Antibody Fv design against a RelE/ParE family toxin

An arginine projects from a helix of the target, a type II toxin-antitoxin system RelE/ParE family toxin from Gammaproteobacteria, and meets loops from both chains of an antibody Fv. Every structure and outcome here comes from a prediction model, with nothing measured in an assay.

Target sequence: MNKRRIVFSPRASERLAQIATFLSEQGLSNAFIINYLQQFERWLNQVLIEFPDSGIPMPEFGAEIRKVCYKKYSFVYRVTASQIEILTVYRENLP

Starting Fv: VH: EVQLVESGGGLVQPGGSLRLSCAASGFTFSKFDMTWVRQAPGKGLEWVSVIDFDGGTYYADSVKGRFTISRHNSKNTLFLQMNSLRAEDTAVYYCARVDVRDFMDVWGQGTTVTVSS VL: DIQMTQSPSSLSASVGDRVTITCRASQSINNYLNWYQQKPGKAPKLLIFAASSLHTGAPSRFSGSGSGTDFTLTISSLQPEDFATYYCQQSYDGYKYTFGQGTKLEIK

Here is the predicted structure of the unmutated complex.
């Protein structure tokens, strides 16, 4: 079976780098931060590869745009024939 | 319907300041990144600055340190504070909405900034 | 910064012609490239995103292709209303968008 790949857009990758920088400024170790960010990717693979349409629709952005949440972060994504593209990442409870 | 309307353009001397505003309507402003793009007379488009939906700011090198982008989500308004203006900043300034797929799908009509002695 | 170079700077063509405009990035930008149309005195209008995806409301005679560094906008049968300037724009650098210098399309 030819499974889709999770791909992070440049904006999503930079948002993850910003999260890593913020956690480092809070004094968390590099090992903790790496594991923390890897949990996002593992979870997204476990959920979205099997269930690409499971996210909440985001109609203001378009019919194919959906959102899933993990550990208070939202992941906005779209599904194509070969990929699930993570478009951005943000924290749910920020203004 | 989705609209963006710029204001605050005008004539200013070199070294002066202006503040541009962009009023948004017809969409949930707080969910979108917003950007300023300028166009000097007879020239192409030049990206100026972007502010993401949670307040992160980014600037073109040509304006970094002189311009400050900001937003007031409860008032559906985007701002560009322009300080230490130079003749090369003379342009029509557009605000635009940035889709999460990183394209600019809604543009204002622009406001003209002229920096001249 | 990622520089975007368009070719040609201007061209003339007749109604019904197939027109091709190219855009080259100074480094690979995968498919993170958008095309805009701008008519005199008007704001730009999105035509194509992600190199080849037609934006809702853009005429189907417009198509985009390419990946990496070389991209093409094609108008399959030129119409009088397509007289405009066309810009490519990279979104690979999520912090610093850059535009090509533009291609002015004139109708013969």
């Amino acid at each position: 079976m030819n499974k889709r790949r999770i791909v992070f857009s440049p904006r999503a990758s930079e948002r993850l780098a910003q999260i890593a920088t913020f956690l480092s400024e809070q004094g968390l170790s590099n090992a903790f931060i790496i594991n923390y960010l890897q949990q996002f990717e593992r979870w997204l693979n476990q959920v979205l590869i099997e269930f690409p349409d499971s996210g909440i629709p985001m109609p203001e952005f378009g019919a194919e745009i959906r959102k899933v949440c993990y550990k208070k972060y939202s992941f906005v994504y779209r599904v194509t024939a070969s990929q699930i593209e993570i478009l951005t990442v943000y924290r749910e409870n920020l203004p | 319907e989705v609209q963006l309307v710029e204001s605050g353009g005008g004539l200013v001397q070199p070294g002066g300041s202006l503040r541009l505003s962009c009023a948004a309507s017809g969409f949930t402003f707080s969910k979108f990144d917003m950007t300023w793009v300028r166009q000097a007379p007879g020239k192409g488009l030049e990206w100026v600055s972007v502010i993401d939906f949670d307040g992160g700011t980014y600037y073109a090198d040509s304006v970094k340190g002189r311009f400050t982008i900001s937003r007031h989500n409860s008032k559906n308004t985007l701002f560009l504070q322009m300080n230490s203006l130079r003749a090369e900043d003379t342009a029509v300034y557009y605000c635009a909405r940035v889709d999460v797929r990183d394209f600019m799908d809604v543009w204002g009509q622009g406001t003209t900034v002229t920096v001249s002695s | 910064d990622i520089q975007m170079t368009q070719s040609p700077s201007s061209l003339s063509a007749s109604v019904g012609d197939r027109v091709t405009i190219t855009c080259r990035a100074s480094q690979s930008i995968n498919n993170y490239l958008n095309w805009y149309q701008q008519k005199p005195g008007k704001a730009p209008k999105l035509l194509i995103f992600a190199a080849s995806s037609l934006h809702t409301g853009a005429p189907s005679r417009f198509s985009g292709s390419g990946s990496g560094t070389d991209f093409t906008l094609t108008i399959s049968s030129l119409q009088p209303e397509d007289f405009a300037t066309y810009y490519c724009q990279q979104s690979y650098d999520g912090y610093k968008y850059t535009f090509g210098q533009g291609t002015k399309l004139e109708i013969k």

Numbering runs sequentially along each chain. Binder residues are marked heavy or light, and unmarked residues belong to the target. The arginine is R11, which initially forms salt bridges with heavy D33 and heavy D102 and a hydrogen bond with light Y97. Its helix also presents P10, E14, R15 and Q18. Heavy CDR-H3 reaches across to F61, E64, R78 and L87. Each step is compared with the parent, the best design so far.

1. Heavy D99I gives a large predicted loss. The CDR-H3 aspartate only grazes F61, yet with isoleucine the model finds no reliable binding arrangement. So light a contact does not explain the result. The aspartate may help shape the loop in a way a branched hydrocarbon cannot. The parent stays.

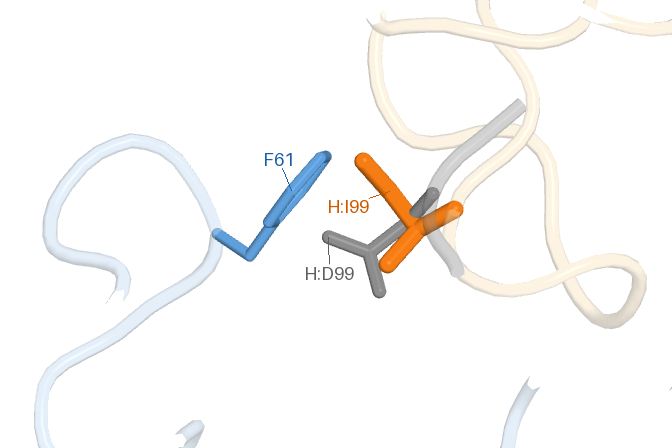
Heavy D99I beside target F61, overlaid on the parent's pose, with the old side chain gray, the new one orange and target residues blue. In every panel, a dashed line is a polar contact in that particular model; the discussion ignores those that don't recur across predictions.

2. Heavy K31I + heavy F32Y + light Y32W + light G94W is computed to be strongly unfavorable and is dropped. In the parent's CDR-H1, heavy K31 pairs with E60 and heavy F32 rests against E60 and F61. Light Y32, in CDR-L1, covers S9 and P10 and hydrogen-bonds to E85, while light G94 skims P10. The replacements remove a charge and add considerable bulk near P10. No dependable complex emerges, and the cause cannot be assigned to one replacement.

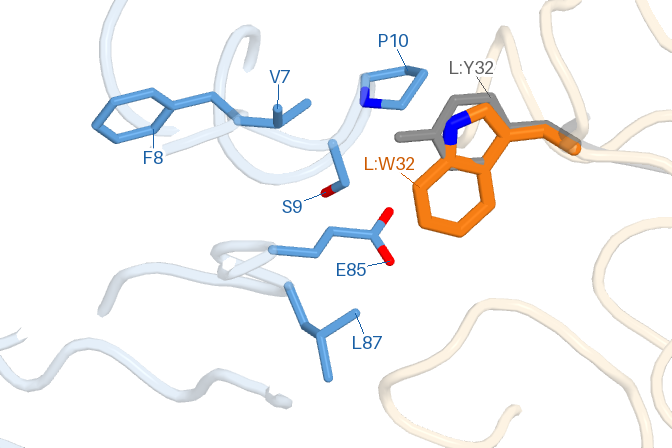
Light Y32W overlaid on the parent's pose, near target S9, P10, E85 and L87.

3. Heavy F53I + heavy D102S + light Y92T + light Y95D is much less likely to bind, by the model. Heavy F53 in CDR-H2 lies against Y90, and heavy D102 pairs with R11. In CDR-L3, light Y92 brushes P10 and light Y95 leans on E14. The variant, whose placement is uncertain, gives up aromatic surface and a partner for R11, and could put an acid beside E14. Any of these might contribute, and none is kept.

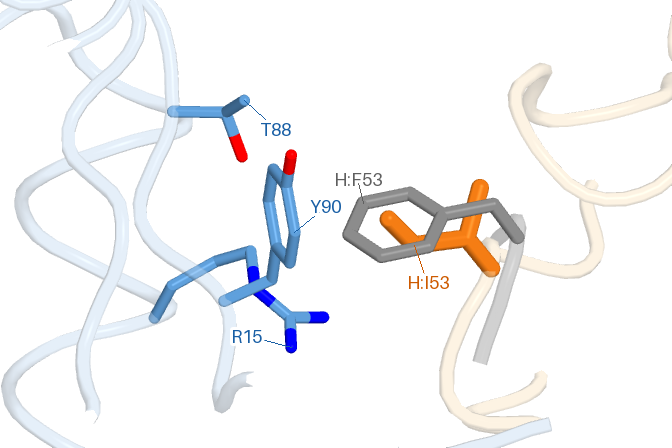
Heavy F53I with target R15, T88 and Y90.

4. Heavy K31S + light G94N + light Y95N + light Y97E brings a large predicted loss, leaving the parent in place. The affected contacts are heavy K31 with E60, light G94 faintly with P10, light Y95 with E14 and light Y97 with R11. Glutamate could in principle pair with R11, but the model cannot settle on a complex. Stripping rings from CDR-L3 or replacing its flexible glycine may disturb the loop, though these effects are not separated.

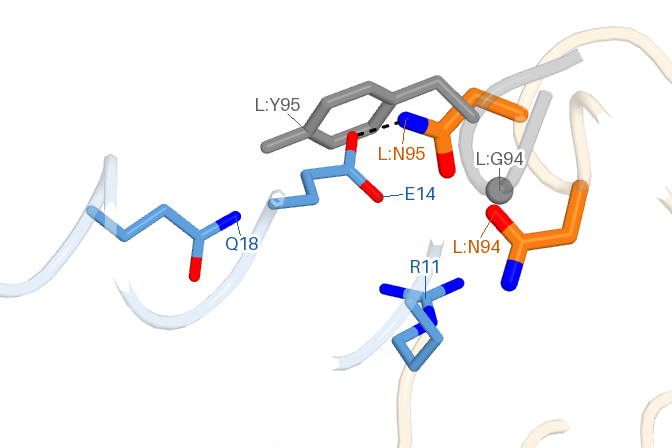
Light Y95N + light G94N near target R11, E14 and Q18.

5. Light Y32W, now alone, is computed to be strongly unfavorable. Tyrosine fits against S9 and P10 with its hydroxyl on E85, whereas the tryptophan variant has no trustworthy pose. The larger indole probably fits this spot poorly. This replacement could by itself account for step 2, although it does not clear the others made there. Tyrosine stays.

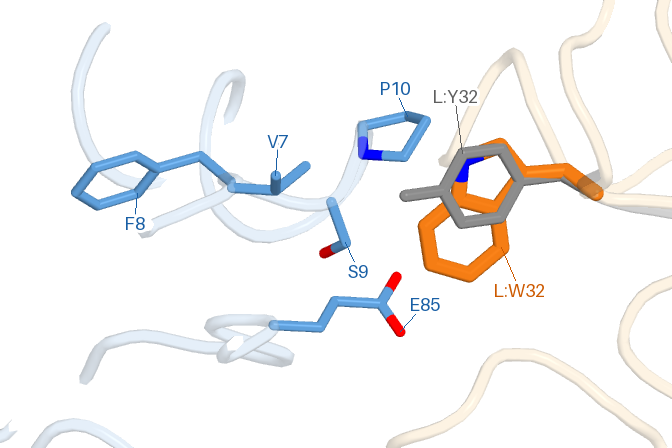
Light Y32W overlaid on the parent's pose, with target V7, F8, S9, P10 and E85.

6. Heavy D54T is a predicted gain. The CDR-H2 aspartate forms a salt bridge with R15, while threonine makes only glancing contact with R15 and Y90. Heavy D52 already supplies an acid for R15, so a neighboring one may add little while being costly to remove from water. A small neutral side chain seems to suit this edge better. The variant becomes the parent.

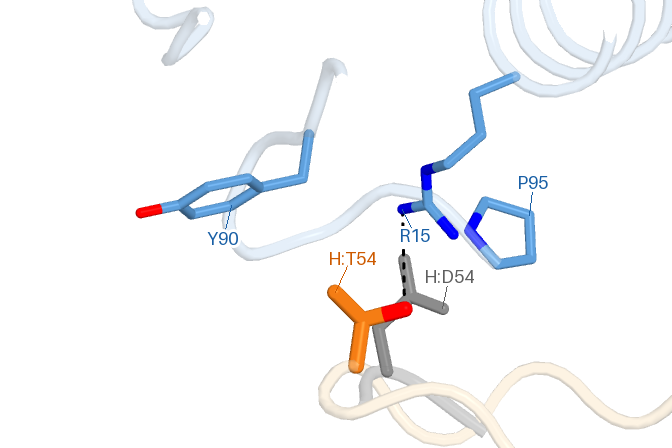
Heavy D54T beside target R15, Y90 and P95.

7. Light S91Y is computed to be strongly favorable and is carried forward. Serine and tyrosine at this CDR-L3 position both just reach P10, so direct contact does not explain the gain. Elsewhere, light Y95 now lies against R15, heavy K31 loses its salt bridge to E60, and light Y32 loses both its S9 contact and its hydrogen bond to E85. The new ring may brace the loops and shift how the Fv sits. The lost polar contacts appear dispensable in this arrangement.

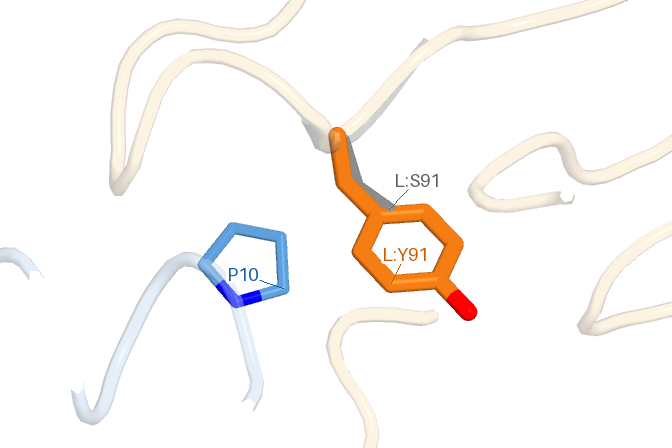
Light S91Y next to target P10.

8. Light Y95R leaves predicted binding about unchanged. The tyrosine spreads over R11, E14 and R15, while arginine gives up that packing and brings a positive charge close to R11. This looks costly, and the contacts do not show why it is tolerated. The parent keeps its tyrosine.

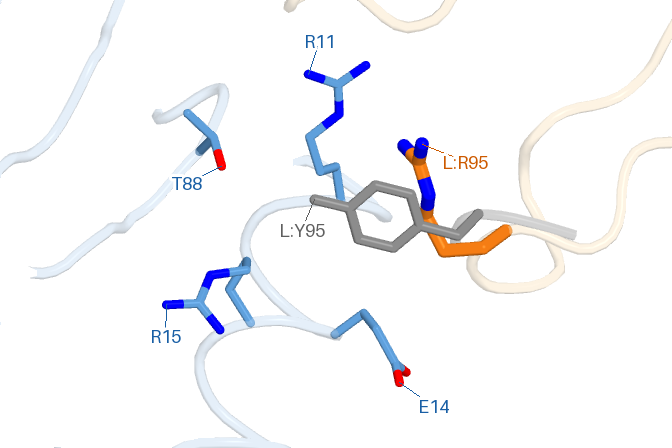
Light Y95R among target R11, E14, R15 and T88.

9. Heavy G55D is computed to be neutral and is not retained. Neither glycine nor aspartate at this CDR-H2 position holds a lasting contact with the target. Heavy K31 regains its packing and salt bridge with E60, and heavy F53 picks up T88, without a net benefit. This again suggests that the E60 pairing matters little.

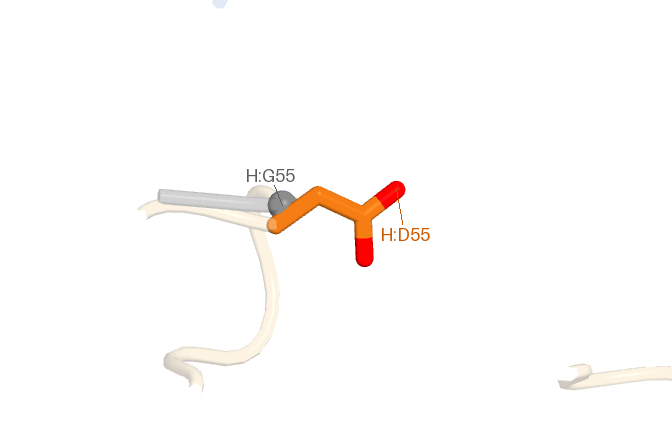
Heavy G55D, with no target residue near enough to be drawn.

10. Heavy K31R + heavy D102E + light Y32F + light Y91F is far less likely to bind, by the model. Heavy K31 only skirts E60 and F61 in the parent, and heavy D102 pairs with R11. Light Y32 rests on P10, which light Y91 also grazes. Each replacement is chemically conservative, yet together they leave no credible complex. Glutamate may be too long for the R11 pairing, or a lost hydroxyl may have supported a loop. The set is discarded.

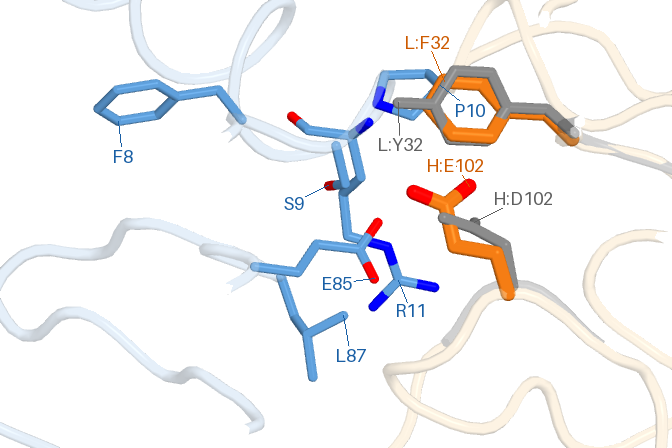
Light Y32F + heavy D102E overlaid on the parent's pose, near target S9, P10, R11 and E85.

11. Heavy V100P + heavy D102N + light Y32E + light Y92V produces a large predicted loss, and the parent stands. Heavy V100 normally nestles against F61, L87 and T88, beside the pairing of heavy D102 with R11. Light Y32 covers P10, and light Y92 is at its fringe. Proline restricts the CDR-H3 backbone, asparagine removes a charge, and glutamate is a poor substitute for a ring against proline. With no reliable pose, all remain possible causes.

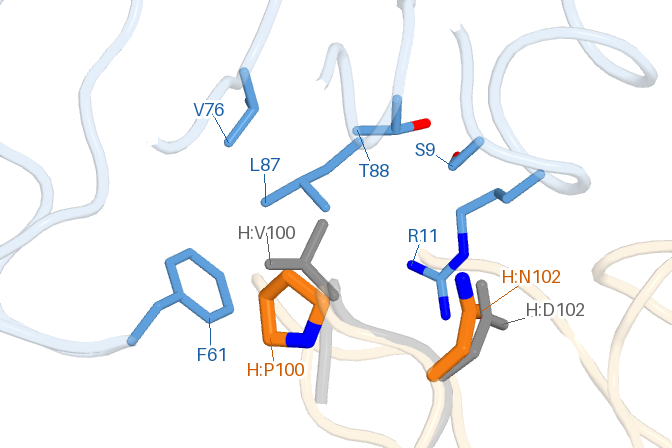
Heavy V100P + heavy D102N overlaid on the parent's pose, with target R11, F61, L87 and T88.

12. Heavy F53Y + heavy T54D + heavy V98I + light Y91G is computed to be strongly unfavorable and is set aside. In the parent, heavy F53 meets Y90, and the other contacts are faint: heavy T54 with Y90 and P95, heavy V98 with R11, and light Y91 with P10. The variant cannot be placed with confidence. It reverses step 6 and removes the ring added in step 7, which makes those replacements the likeliest causes, though neither is isolated here.

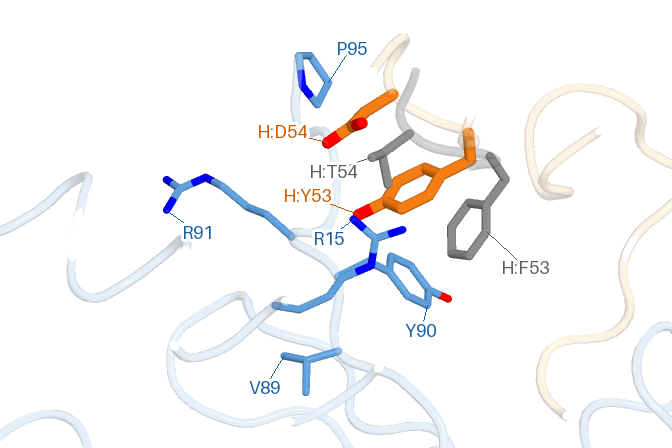
Heavy F53Y + heavy T54D near target R15, Y90, R91 and P95.

13. Heavy G56T + heavy V98I + heavy M104F + light Y95R is more likely to bind, by the model, and becomes the parent. Heavy T56 in CDR-H2 gains a light touch on Q18. In CDR-H3, heavy I98 grazes R11 as valine did, and heavy F104, like methionine, makes no persistent target contact. Light R95 keeps the packing against R11 but loses that with E14 and R15, and its charge sits near both arginines. Since light Y95R alone was neutral, the gain may come from the heavy replacements, perhaps through firmer packing inside the Fv, or from the combination. The contacts do not decide it.

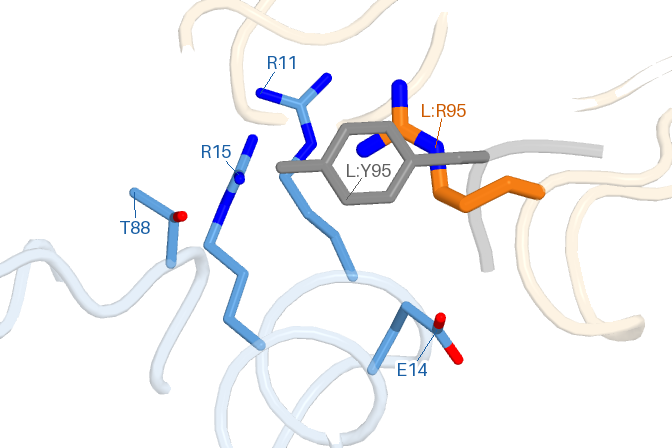
Light Y95R with target R11, E14, R15 and T88.

14. Heavy D33Y brings no clear predicted gain or loss. In CDR-H1, a salt bridge to R11 gives way to a ring lying against that arginine. Heavy D102 loses its packing with R11, and light R95 moves from R11 to E14, easing the like-charge approach. Aromatic contact and reduced repulsion may offset the missing ion pair. The aspartate stays.

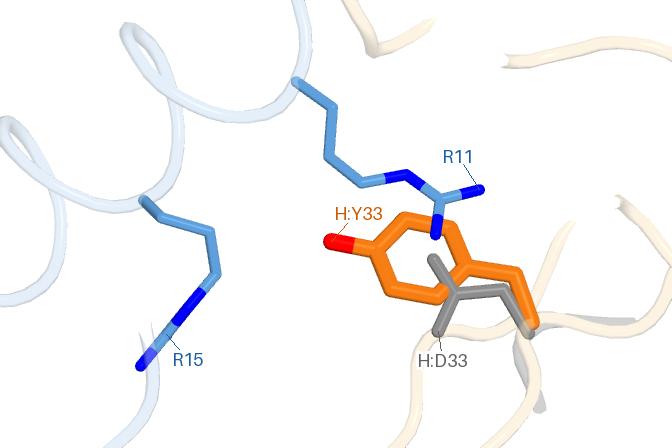
Heavy D33Y beside target R11 and R15.

15. Light F49Q is about as likely to bind as the parent, by the model. This framework phenylalanine hardly reaches R78, whereas glutamine hydrogen-bonds to it. At the same time, heavy R101 comes close to the like charge of R78, which may cancel the benefit. The replacement is not carried forward.

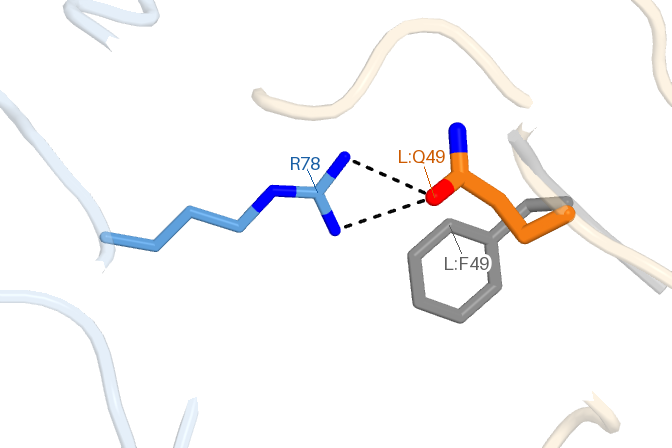
Light F49Q next to target R78.

16. Heavy D33Y + heavy D52I + heavy F53Y + light Y32F is a predicted loss. Heavy Y33 again lies against R11, heavy Y53 preserves the Y90 contact, and light F32 still covers P10. Heavy I52, however, gives up the CDR-H2 salt bridge to R15 and merely brushes Q18. Light R95 leaves R11 and forms a salt bridge with E14, without rescuing the design. As heavy D33Y alone was neutral, losing the acid at R15 is a plausible cause, possibly compounded by losing one at R11. The parent is retained.

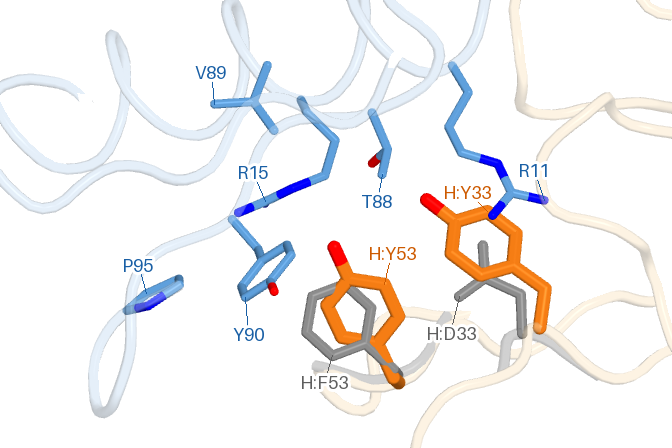
Heavy F53Y + heavy D33Y with target R11, R15, T88 and Y90.

17. Heavy F32I + heavy R101T + light F49Y + light Y92L is computed to be strongly unfavorable and is not kept. Heavy I32 maintains contact with F61, while light Y49 and light L92 stay marginal to R78 and P10, respectively. The clearest change is in CDR-H3, where heavy R101 pairs with E64 and lays its long side chain along R78 and L87. Threonine loses the salt bridge and scarcely reaches the other residues. That probably drives the loss, although it is not tested alone. Light R95 again trades R11 for a salt bridge with E14, which does not compensate.

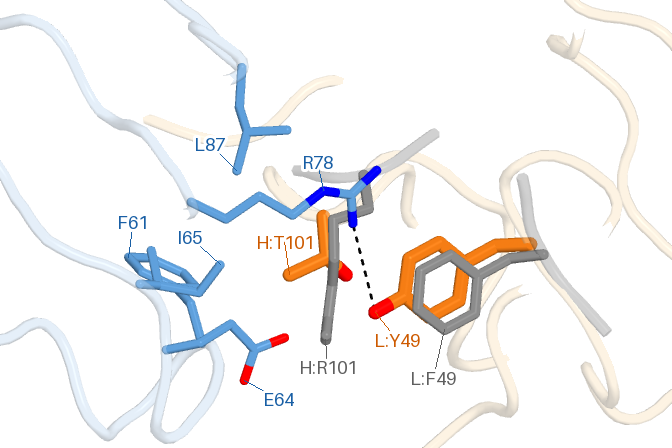
Heavy R101T + light F49Y near target F61, E64, I65, R78 and L87.

The best design overall comes from step 13 and carries heavy D54T + heavy G56T + heavy V98I + heavy M104F + light S91Y + light Y95R. It is much more likely to bind than the starting Fv, by the model, and its interface is predicted with confidence.

Final Fv: VH: EVQLVESGGGLVQPGGSLRLSCAASGFTFSKFDMTWVRQAPGKGLEWVSVIDFTGTTYYADSVKGRFTISRHNSKNTLFLQMNSLRAEDTAVYYCARIDVRDFFDVWGQGTTVTVSS VL: DIQMTQSPSSLSASVGDRVTITCRASQSINNYLNWYQQKPGKAPKLLIFAASSLHTGAPSRFSGSGSGTDFTLTISSLQPEDFATYYCQQYYDGRKYTFGQGTKLEIK

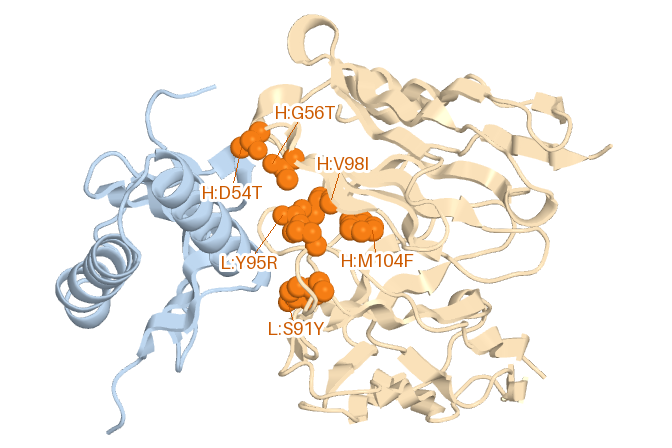
The whole final complex, with the target pale blue, the binder pale orange and side chains that differ from the start shown as orange spheres.

The predictions favor a binder that meets the target's helical arginines with well-placed acids. R11 takes salt bridges from heavy D102 and heavy D33, plus a backbone hydrogen bond from heavy D99. Tyrosine can stand in for heavy D33, whereas every variant replacing heavy D102 fares much worse, always alongside other changes. R15 pairs with heavy D52, and threonine is preferred to another acid at heavy 54. Heavy Y58 hydrogen-bonds to E14 and Q18.

Across the site, the predictions favor hydrophobic side chains at heavy 32 and heavy 100 against F61, with the latter also meeting L87, and a long, positive heavy R101 reaching E64. Y90 takes an aromatic ring at heavy 53, and P10 a tyrosine-sized ring at light 32. Tyrosine at light 91 gives the largest single predicted gain despite minimal target contact.

The replacements to avoid, by the model, are tryptophan at light 32, isoleucine at heavy 99 and, less certainly, those that shorten heavy R101 or remove the acid at heavy 52. Additional polar contacts with E60, R78 or E14 bring no evident predicted gain in the variants that form them.